User: How does this nanobody sit on its target, a thiosulfate sulfurtransferase from Thorsellia?

Target: MTQEFKAIGIEEARKLIEEGAVLLDIRDIQTYQMIRHANALHLTNDSVSHYLTTLEFESPILIVCYHGHSSQNVAQFFAESGFSAVFSVNGGMTAWAQLFPDDCIEGSL

Starting nanobody: EVQLVESGGGVVQPGGSLRLSCVASRITSPIFMMAWYRQTPGNQRDWLATILLNGRTDYADSVKGRFTVSRDNAKNTVYLQMNSLRPEDTALYYCRDDLEGYWGQGTLVTVSS

Backbone model:
């Protein structure tokens, strides 16, 4: 059985977060710290293994990048790893921060 | 911090092949997502192909069927096999850690008769 991700818009992604979905941000550390979704967890080379082993396979997983392209490749990776509800967010954090700035926080230094 | 070094560029005739390498060093974890880009003078860097840690790949339409990306995790190396090269493939080729944002220095490929 081949697992596949879904590409979704920001409004649908916001709904899923309200319902408990995990949001993984795949942007570099500088971009992530500058502005990010308040509920985002950061996916890095060092954290990938942690999330693969600790997140429940049935948990909805949202993947967000800067503009939405890289998130599709990463979303498919998670789907192929056994996660049953994986989503890539169209428009990325660029669009999210413009449309819903109140969802976002800045800095963590 | 991660250091990426490309090699394998050179001059080749149309229809020819080259294999580029990208060696990653100074790493603490395997590079999760590596990509190849190319750039001609005066233009933005164009994405060509991506390879993830589990071997999943994706390609730009302009190179699909002609270019193949692969990786050897024991050597921390990613490869770009370029076949059926055309003059429009002439460019400076870069690898990039697409998760952490680090670029290599680039290797020049010239396709000319």
């Amino acid at each position: 059985m081949t697992q596949e991700f879904k590409a979704i818009g920001i409004e649908e992604a916001r709904k899923l977060i309200e319902e408990g979905a995990v949001l993984l941000d795949i942007r570099d550390i500088q971009t992530y710290q500058m502005i990010r979704h308040a509920n985002a967890l950061h996916l890095t080379n060092d954290s990938v293994s942690h999330y693969l082993t600790t997140l429940e396979f049935e948990s909805p997983i949202l993947i967000v990048c800067y503009h939405g392209h890289s998130s599709q490749n990463v979303a498919q990776f998670f789907a192929e790893s056994g996660f049953s509800a994986v989503f890539s967010v169209n428009g990325g954090m660029t669009a999210w921060a413009q449309l819903f700035p109140d969802d976002c926080i800045e800095g963590s230094l | 911090e991660v250091q990426l070094v490309e090699s394998g560029g050179g001059v080749v005739q149309p229809g020819g092949s080259l294999r580029l390498s990208c060696v990653a060093s100074r790493i603490t974890s395997p590079i999760f997502m590596m990509a190849w880009y190319r750039q001609t003078p005066g233009n933005q860097r164009d994405w060509l192909a991506t390879i993830l840690l589990n071997g999943r790949t994706d390609y730009a339409d302009s190179v699909k069927g002609r270019f193949t990306v692969s990786r050897d995790n024991a050597k921390n190396t990613v490869y770009l096999q370029m076949n059926s090269l055309r003059p429009e493939d002439t460019a400076l080729y870069y690898c990039r850690d697409d998760l952490e944002g680090y670029w290599g220095q680039g290797t020049l490929v010239t396709v000319s008769s």

Reply: Numbering runs sequentially along each chain, without an antibody scheme. The binder's CDR1 meets target Asn45, Asp46 and a hydrophobic patch of Val48, Val74 and Phe77. CDR2 lies along the target helix spanning Asn73 to Glu80, and CDR3 sits by target Ile26, Thr44 and Asn45. All structures and binding effects here are computed, not measured. Each candidate changes binder residues in the template, the best design so far, and is compared with it.

User: What about Asn54Arg with Arg56Tyr? Asn54 rests on target Phe77, while Arg56 touches Gln76 and forms a salt bridge with Glu80.

Reply: Predicted binding is much weaker. No reliable pose emerges, so contacts cannot show which change is responsible.

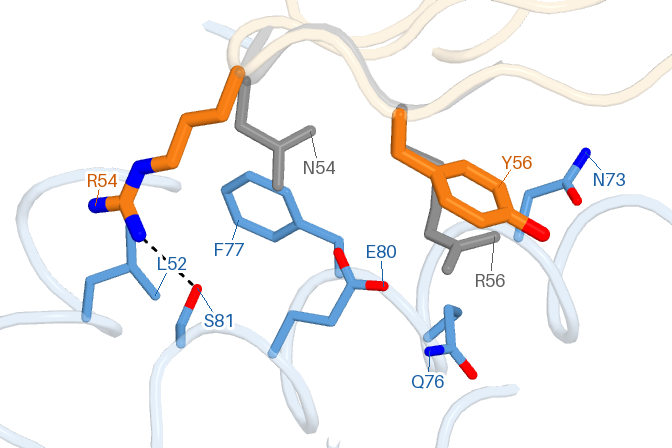
Asn54Arg and Arg56Tyr near target Gln76, Phe77 and Glu80, with old side chains gray, new ones orange and target residues blue. Here and below, any dashes link polar atoms that lie close in one sampled model; some don't hold up in repeat predictions, and the text doesn't count them.

User: And Phe32Glu with Glu100Gln? Phe32 covers the target's hydrophobic patch, its backbone hydrogen-bonding to Asn45, and Glu100 bonds to Asn45's backbone.

Reply: The predicted effect is strongly negative, and placement becomes uncertain. Burying a charge against the patch is a plausible cause, though neither change is isolated.

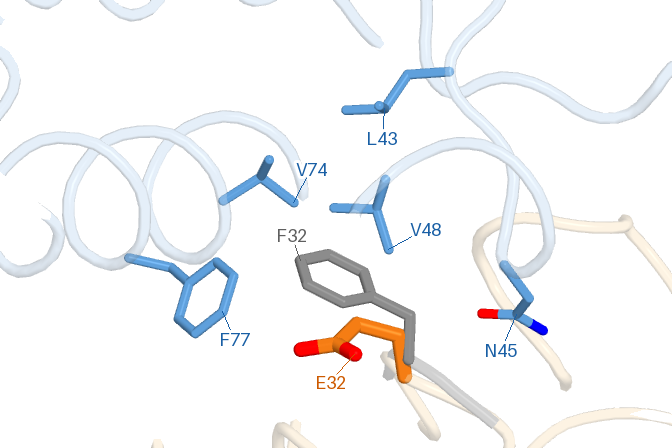
Phe32Glu beside target Val48, Val74 and Phe77.

User: Leu52 contacts target Asn73, Val74 and Phe77, and Leu99 contacts Ile26, Thr44 and Asn45. How does Leu52Ile with Leu99Gln fare?

Reply: Predicted binding is weaker. Ile52 keeps only Phe77, while Gln99 touches Thr44 and hydrogen-bonds to target Leu43's backbone. The new bond may not repay the lost hydrophobic packing.

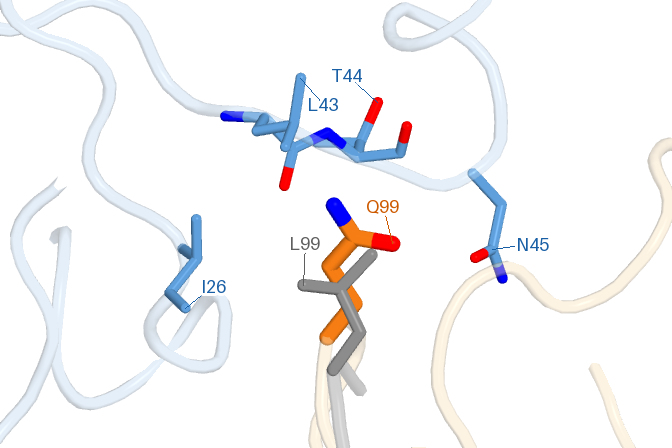
Leu99Gln among target Ile26, Leu43, Thr44 and Asn45.

User: What if Leu52Val, at that same helix contact, accompanies Pro30Phe? Pro30 only grazes target Asn45.

Reply: This candidate has a large negative predicted effect. Val52 reaches only Phe77, Phe30 adds little, and binder Ser29 loses packing against Asn45 and Asp46. Valine may be too short, though Phe30 could also disturb CDR1.

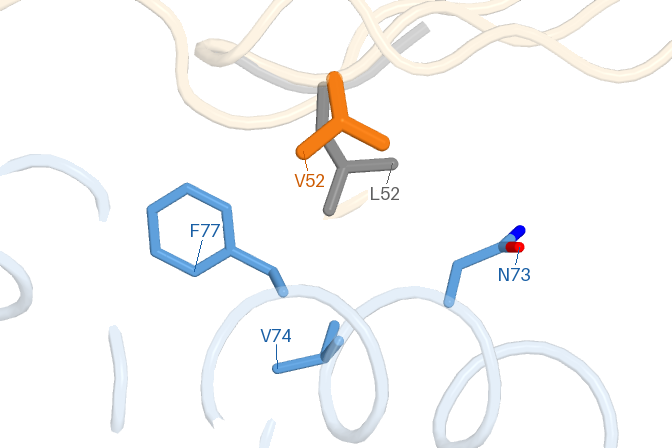
Leu52Val facing target Asn73, Val74 and Phe77.

User: Consider Asp58Gln, Asp98Ser and Leu99Tyr. Asp58 brushes target Asn73, Asp98 has no lasting contact, and Leu99 sits against Ile26, Thr44 and Asn45.

Reply: Predicted binding is far weaker, with no dependable pose. Suspicion falls on replacing the well-packed leucine, but the changes cannot be separated here.

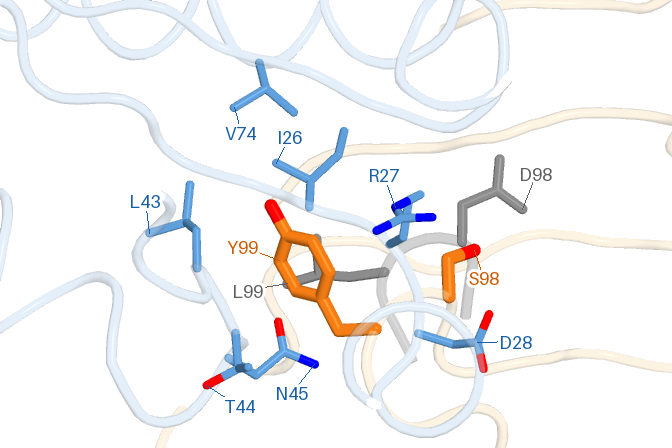
Leu99Tyr and Asp98Ser near target Ile26, Thr44 and Asn45.

User: What does Glu100Ser do alone? Glu100 leans on target Asn45 and bonds to its backbone.

Reply: The predicted effect is positive, making this the template. Ser100 only skims target Asp28 and Asn45, while binder Asp58 gains a hydrogen bond to Asn73. Removing a negative charge near Asp28 may outweigh the lost bond.

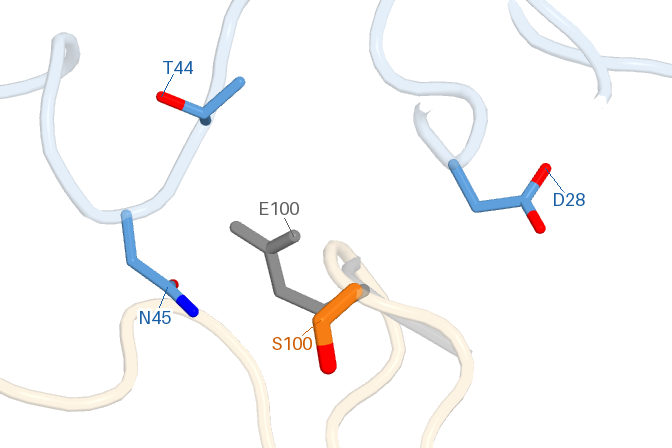
Glu100Ser near target Asp28, Thr44 and Asn45.

User: How about Ile31Pro, Phe32Leu and Leu52Met? Ile31 grazes target Asn45, Phe32 covers the patch, and Leu52 now touches Asn73 and Phe77.

Reply: Predicted binding is stronger, and all three carry forward. Pro31 stays peripheral, Leu32 keeps phenylalanine's contacts, and Met52 adds Val74. Binder Asn54 gains a hydrogen bond to Glu80, although Asp58's bond and Ser29's packing disappear. Leucine and methionine may fit the patch better together, while proline may stiffen the loop.

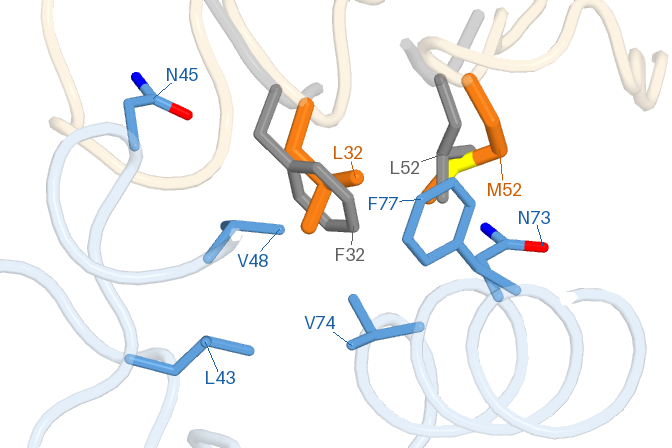
Phe32Leu and Leu52Met against target Val48, Asn73, Val74 and Phe77.

User: Neither Asp98 nor Gly101 holds a steady target contact. What comes of Asp98Glu with Gly101Ala?

Reply: Their predicted effect is positive, so both join the template. Ala101 packs against target Asp28, while Glu98 still has no steady partner. Binder Met33 gains contact with Ser70, and Arg56 adds packing against Glu80. The alanine's methyl may fill a gap, but the credit belongs to the pair.

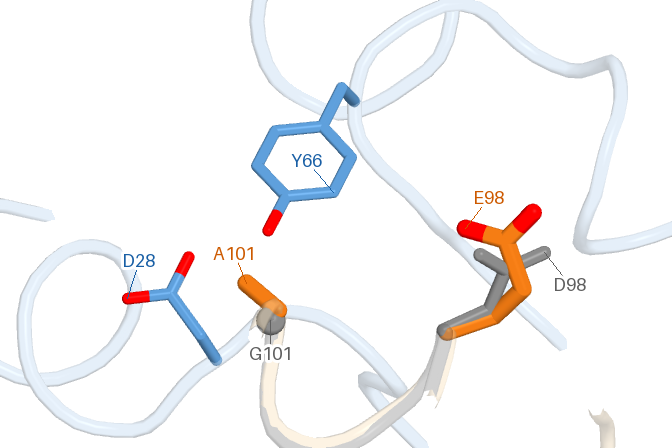
Gly101Ala and Asp98Glu with target Asp28 and Tyr66.

User: Leu99 now rests on target Thr44 and Asn45. What about Leu99Trp?

Reply: Predicted binding becomes much weaker, and the binder cannot be placed reliably. The large, rigid ring probably does not fit.

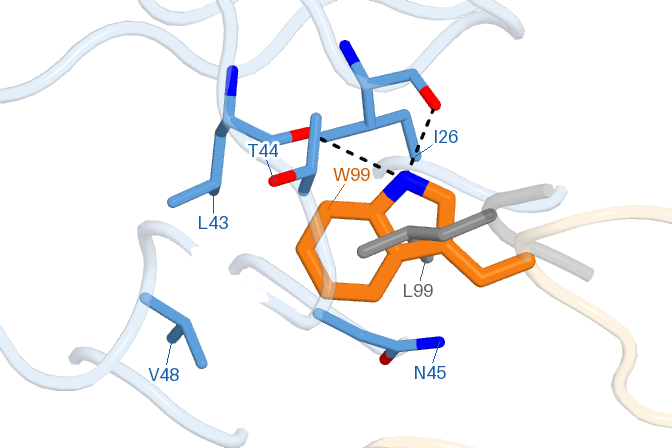
Leu99Trp beside target Ile26, Leu43, Thr44 and Asn45.

User: And Pro31Tyr, Arg56Trp and Ala101Thr? Pro31 brushes target Asn45, Arg56 engages Gln76 and Glu80, and Ala101 touches Asp28.

Reply: Together, their predicted effect is strongly negative. Tyr31 and Thr101 keep similar contacts, but Trp56 hardly reaches Glu80. Binder Met33 loses Ser70, and Met52 loses Phe77 as Leu53 picks it up. Added bulk may unsettle the packing along the helix.

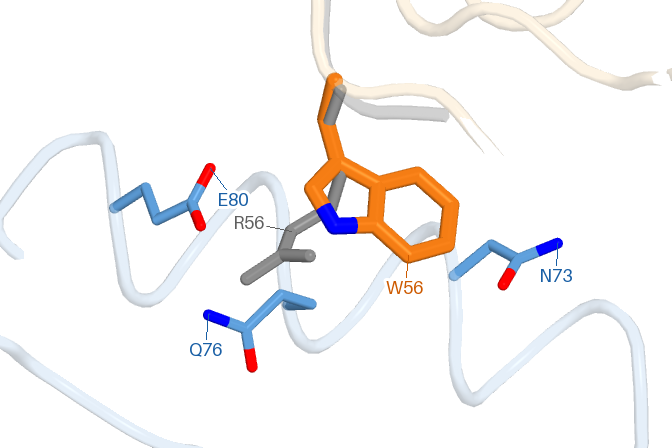
Arg56Trp near target Asn73, Gln76 and Glu80.

User: How does Leu99Met fare at the contact with target Thr44 and Asn45?

Reply: Predicted binding is about the same, so leucine stays. Met99 also reaches Ile26 and Leu43, while binder Arg56 loses packing against Glu80. A flexible hydrophobic chain seems to fit without adding anything overall.

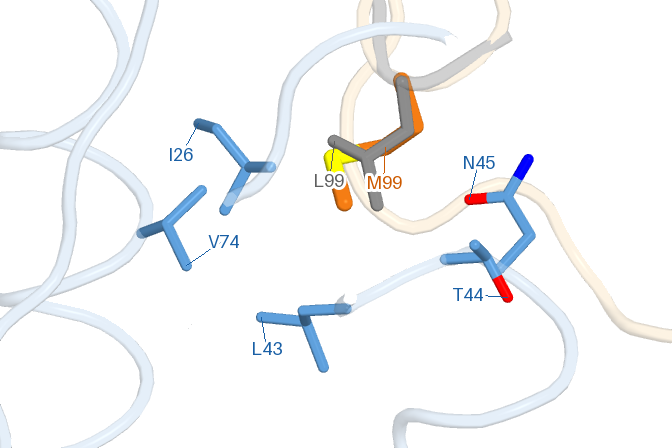
Leu99Met among target Ile26, Leu43, Thr44 and Asn45.

User: Arg56 lies against target Gln76 and pairs its charge with Glu80. What does Arg56Asn do?

Reply: The predicted effect is neutral, and the template stands. Asn56 makes just a hydrogen bond to Glu80, suggesting the salt bridge is dispensable.

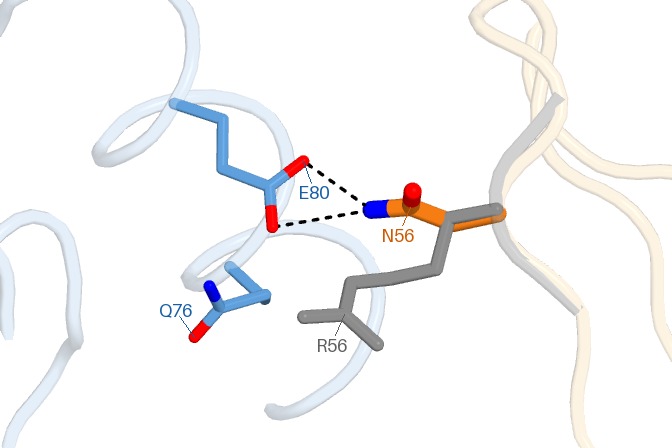
Arg56Asn beside target Gln76 and Glu80.

User: What about Arg56Lys at that salt bridge, with Pro31Ala at the light contact with target Asn45?

Reply: Predicted binding hardly moves, so neither is kept. Lys56 retains the salt bridge but not the packing, Ala31 stays marginal, and binder Ser29 regains packing against Asp46. Both positions appear to tolerate modest changes.

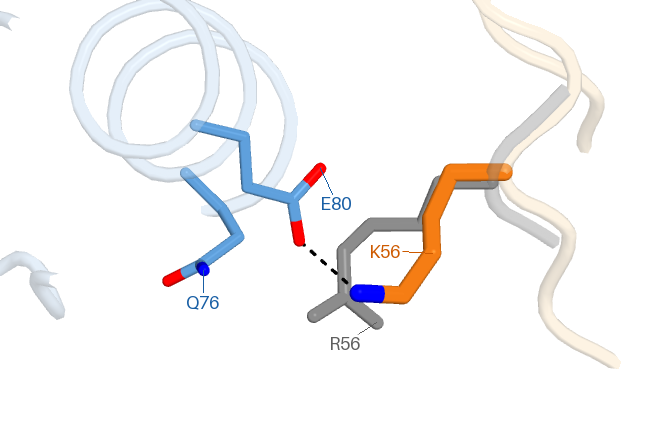
Arg56Lys beside target Gln76 and Glu80.

User: Consider Met52Tyr, Asn54Gly and Asp97Gly. Met52 spans target Asn73, Val74 and Phe77, Asn54 meets Phe77 and Glu80, and Asp97 hydrogen-bonds to Asn45.

Reply: The predicted effect is large and negative, with no trustworthy pose. The glycines remove hydrogen-bonding side chains and tyrosine may crowd the helix, but their shares are unknown.

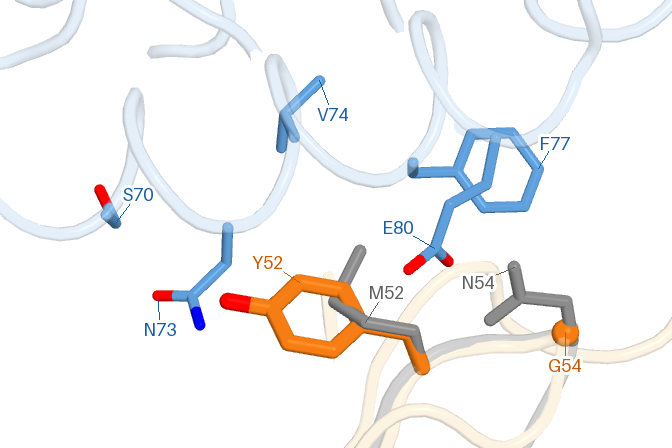
Met52Tyr and Asn54Gly, laid onto the template's pose, near target Asn73, Val74, Phe77 and Glu80.

User: And Asn54Gln, Arg56Leu and Leu99Phe? Asn54 and Arg56 both bond to target Glu80, and Leu99 touches Thr44 and Asn45.

Reply: Predicted binding ends up far weaker. Gln54 and Leu56 pack along the helix without bonding to Glu80. Phe99 extends to Ile26, Leu43 and Val74, while binder Leu32 loses Val74. The ring may be displacing Leu32, though the lost bonds could contribute.

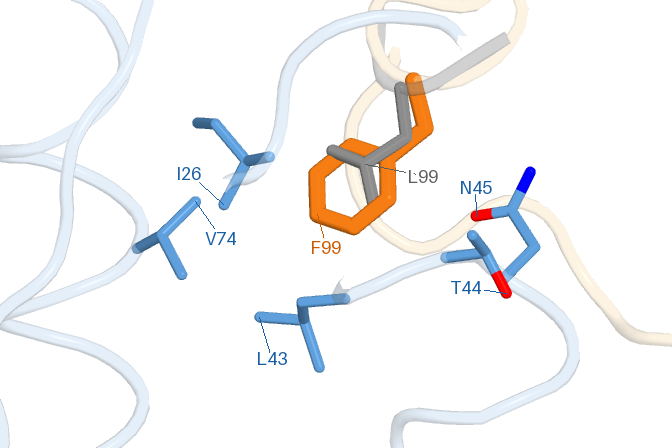
Leu99Phe among target Ile26, Leu43, Thr44, Asn45 and Val74.

User: What about Pro31Arg, Asp97Gly and Ser100Gly? Pro31 skims target Asn45, Asp97 bonds to it, and Ser100 skims Asp28.

Reply: This candidate's predicted effect is strongly negative. Arg31 packs against Asn45, Gly97 loses contact, and Gly100 remains marginal. The binder shifts, bringing its Trp47 onto target His69, breaking CDR1's hydrogen bonds to Asp46 and pulling Leu32 off Val74. Losing Asp97's anchor in a more flexible loop could explain this.

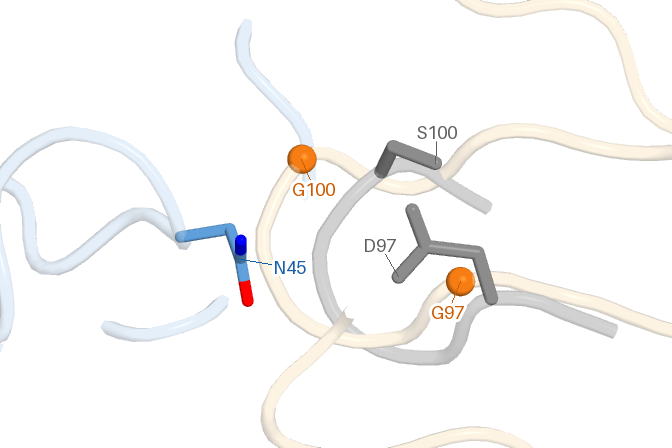
Ser100Gly and Asp97Gly near target Asn45.

User: Binder Thr28 hydrogen-bonds to target Asp46, Leu32 covers the patch, and Ala101 meets target Asp28. How do Thr28Arg, Leu32Asn and Ala101Val fare?

Reply: Predicted binding is much weaker, and no clear pose forms. As with Glu32, a polar group on the patch is a likely culprit, again alongside other changes.

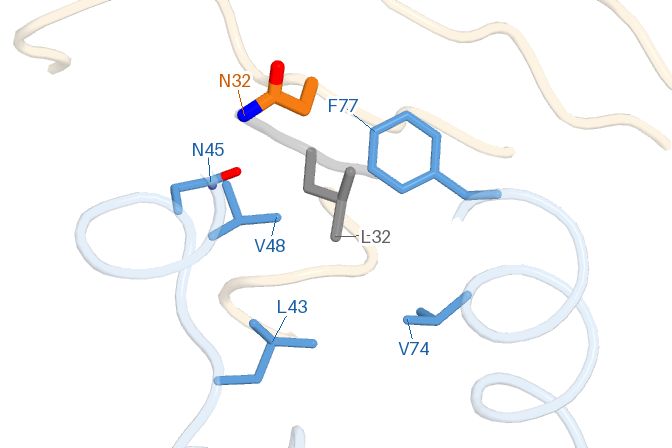
Leu32Asn facing target Val48, Val74 and Phe77.

User: What does Leu99Tyr do by itself, replacing the leucine on target Thr44 and Asn45?

Reply: It has a large negative predicted effect. Tyr99 adds contacts with Ile26 and Leu43, including a hydrogen bond to Leu43's backbone. However, binder Leu32 loses Val48, Met33 loses Asn73, and Arg56 loses packing against Glu80. The ring seems to gain local contacts at the expense of the wider fit.

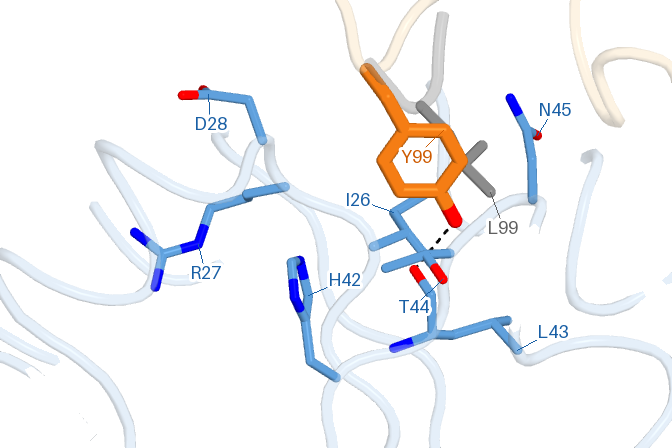
Leu99Tyr among target Ile26, Leu43, Thr44 and Asn45.

User: And Arg56Leu alone, where arginine engages target Gln76 and Glu80?

Reply: Predicted binding is essentially unchanged, so arginine stays. Leu56 touches both residues, though the salt bridge and binder Asn54's bond to Glu80 vanish. Those bonds therefore seem optional, which points toward Phe99 or Gln54 in the earlier combination.

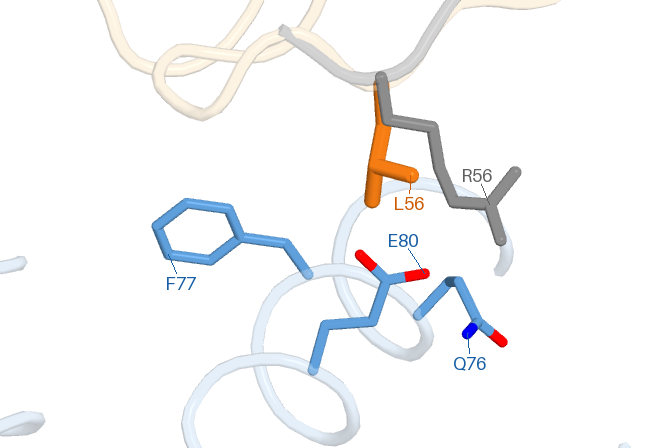
Arg56Leu beside target Gln76, Phe77 and Glu80.

User: Which design is best overall?

Reply: The template carrying Ile31Pro, Phe32Leu, Leu52Met, Asp98Glu, Glu100Ser and Gly101Ala. Its predicted binding is much stronger than the starting design's, and its interface is modelled with confidence.

Final nanobody: EVQLVESGGGVVQPGGSLRLSCVASRITSPPLMMAWYRQTPGNQRDWLATIMLNGRTDYADSVKGRFTVSRDNAKNTVYLQMNSLRPEDTALYYCRDELSAYWGQGTLVTVSS

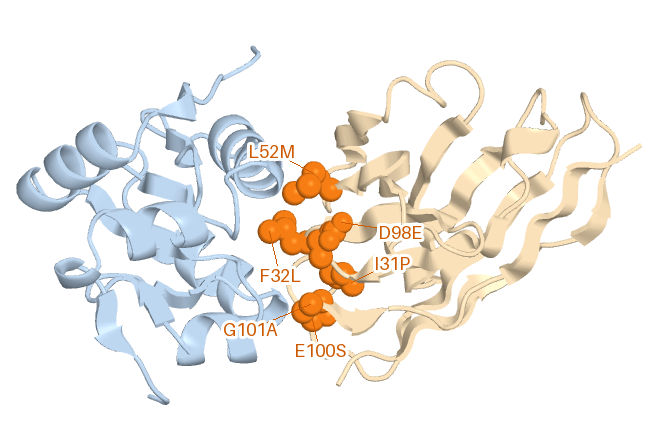
The final complex, with the target pale blue, the binder pale orange and side chains that differ from the start as orange spheres.

User: What does this target want from a binder?

Reply: The predictions favor hydrophobic side chains over target Val48, Val74 and Phe77, with leucine at binder position 32 and methionine at 52. Position 99 suits leucine or methionine against target Thr44 and Asn45. Near target Asp28, small uncharged residues such as Ser100 and Ala101 do well.

The best design also keeps hydrogen bonds from binder Thr28 and Ser29 to target Asp46, and from Asp97 and Leu32's backbone to Asn45, though their individual value is untested. Position 56 is permissive, accepting arginine, lysine, asparagine or leucine.

The clearest thing to avoid is an aromatic ring at 99, even when it adds contacts. On evidence from combined changes only, the predictions also disfavor polar residues at 32, isoleucine, valine or tyrosine at 52, aromatics at 56 and glycine at 97.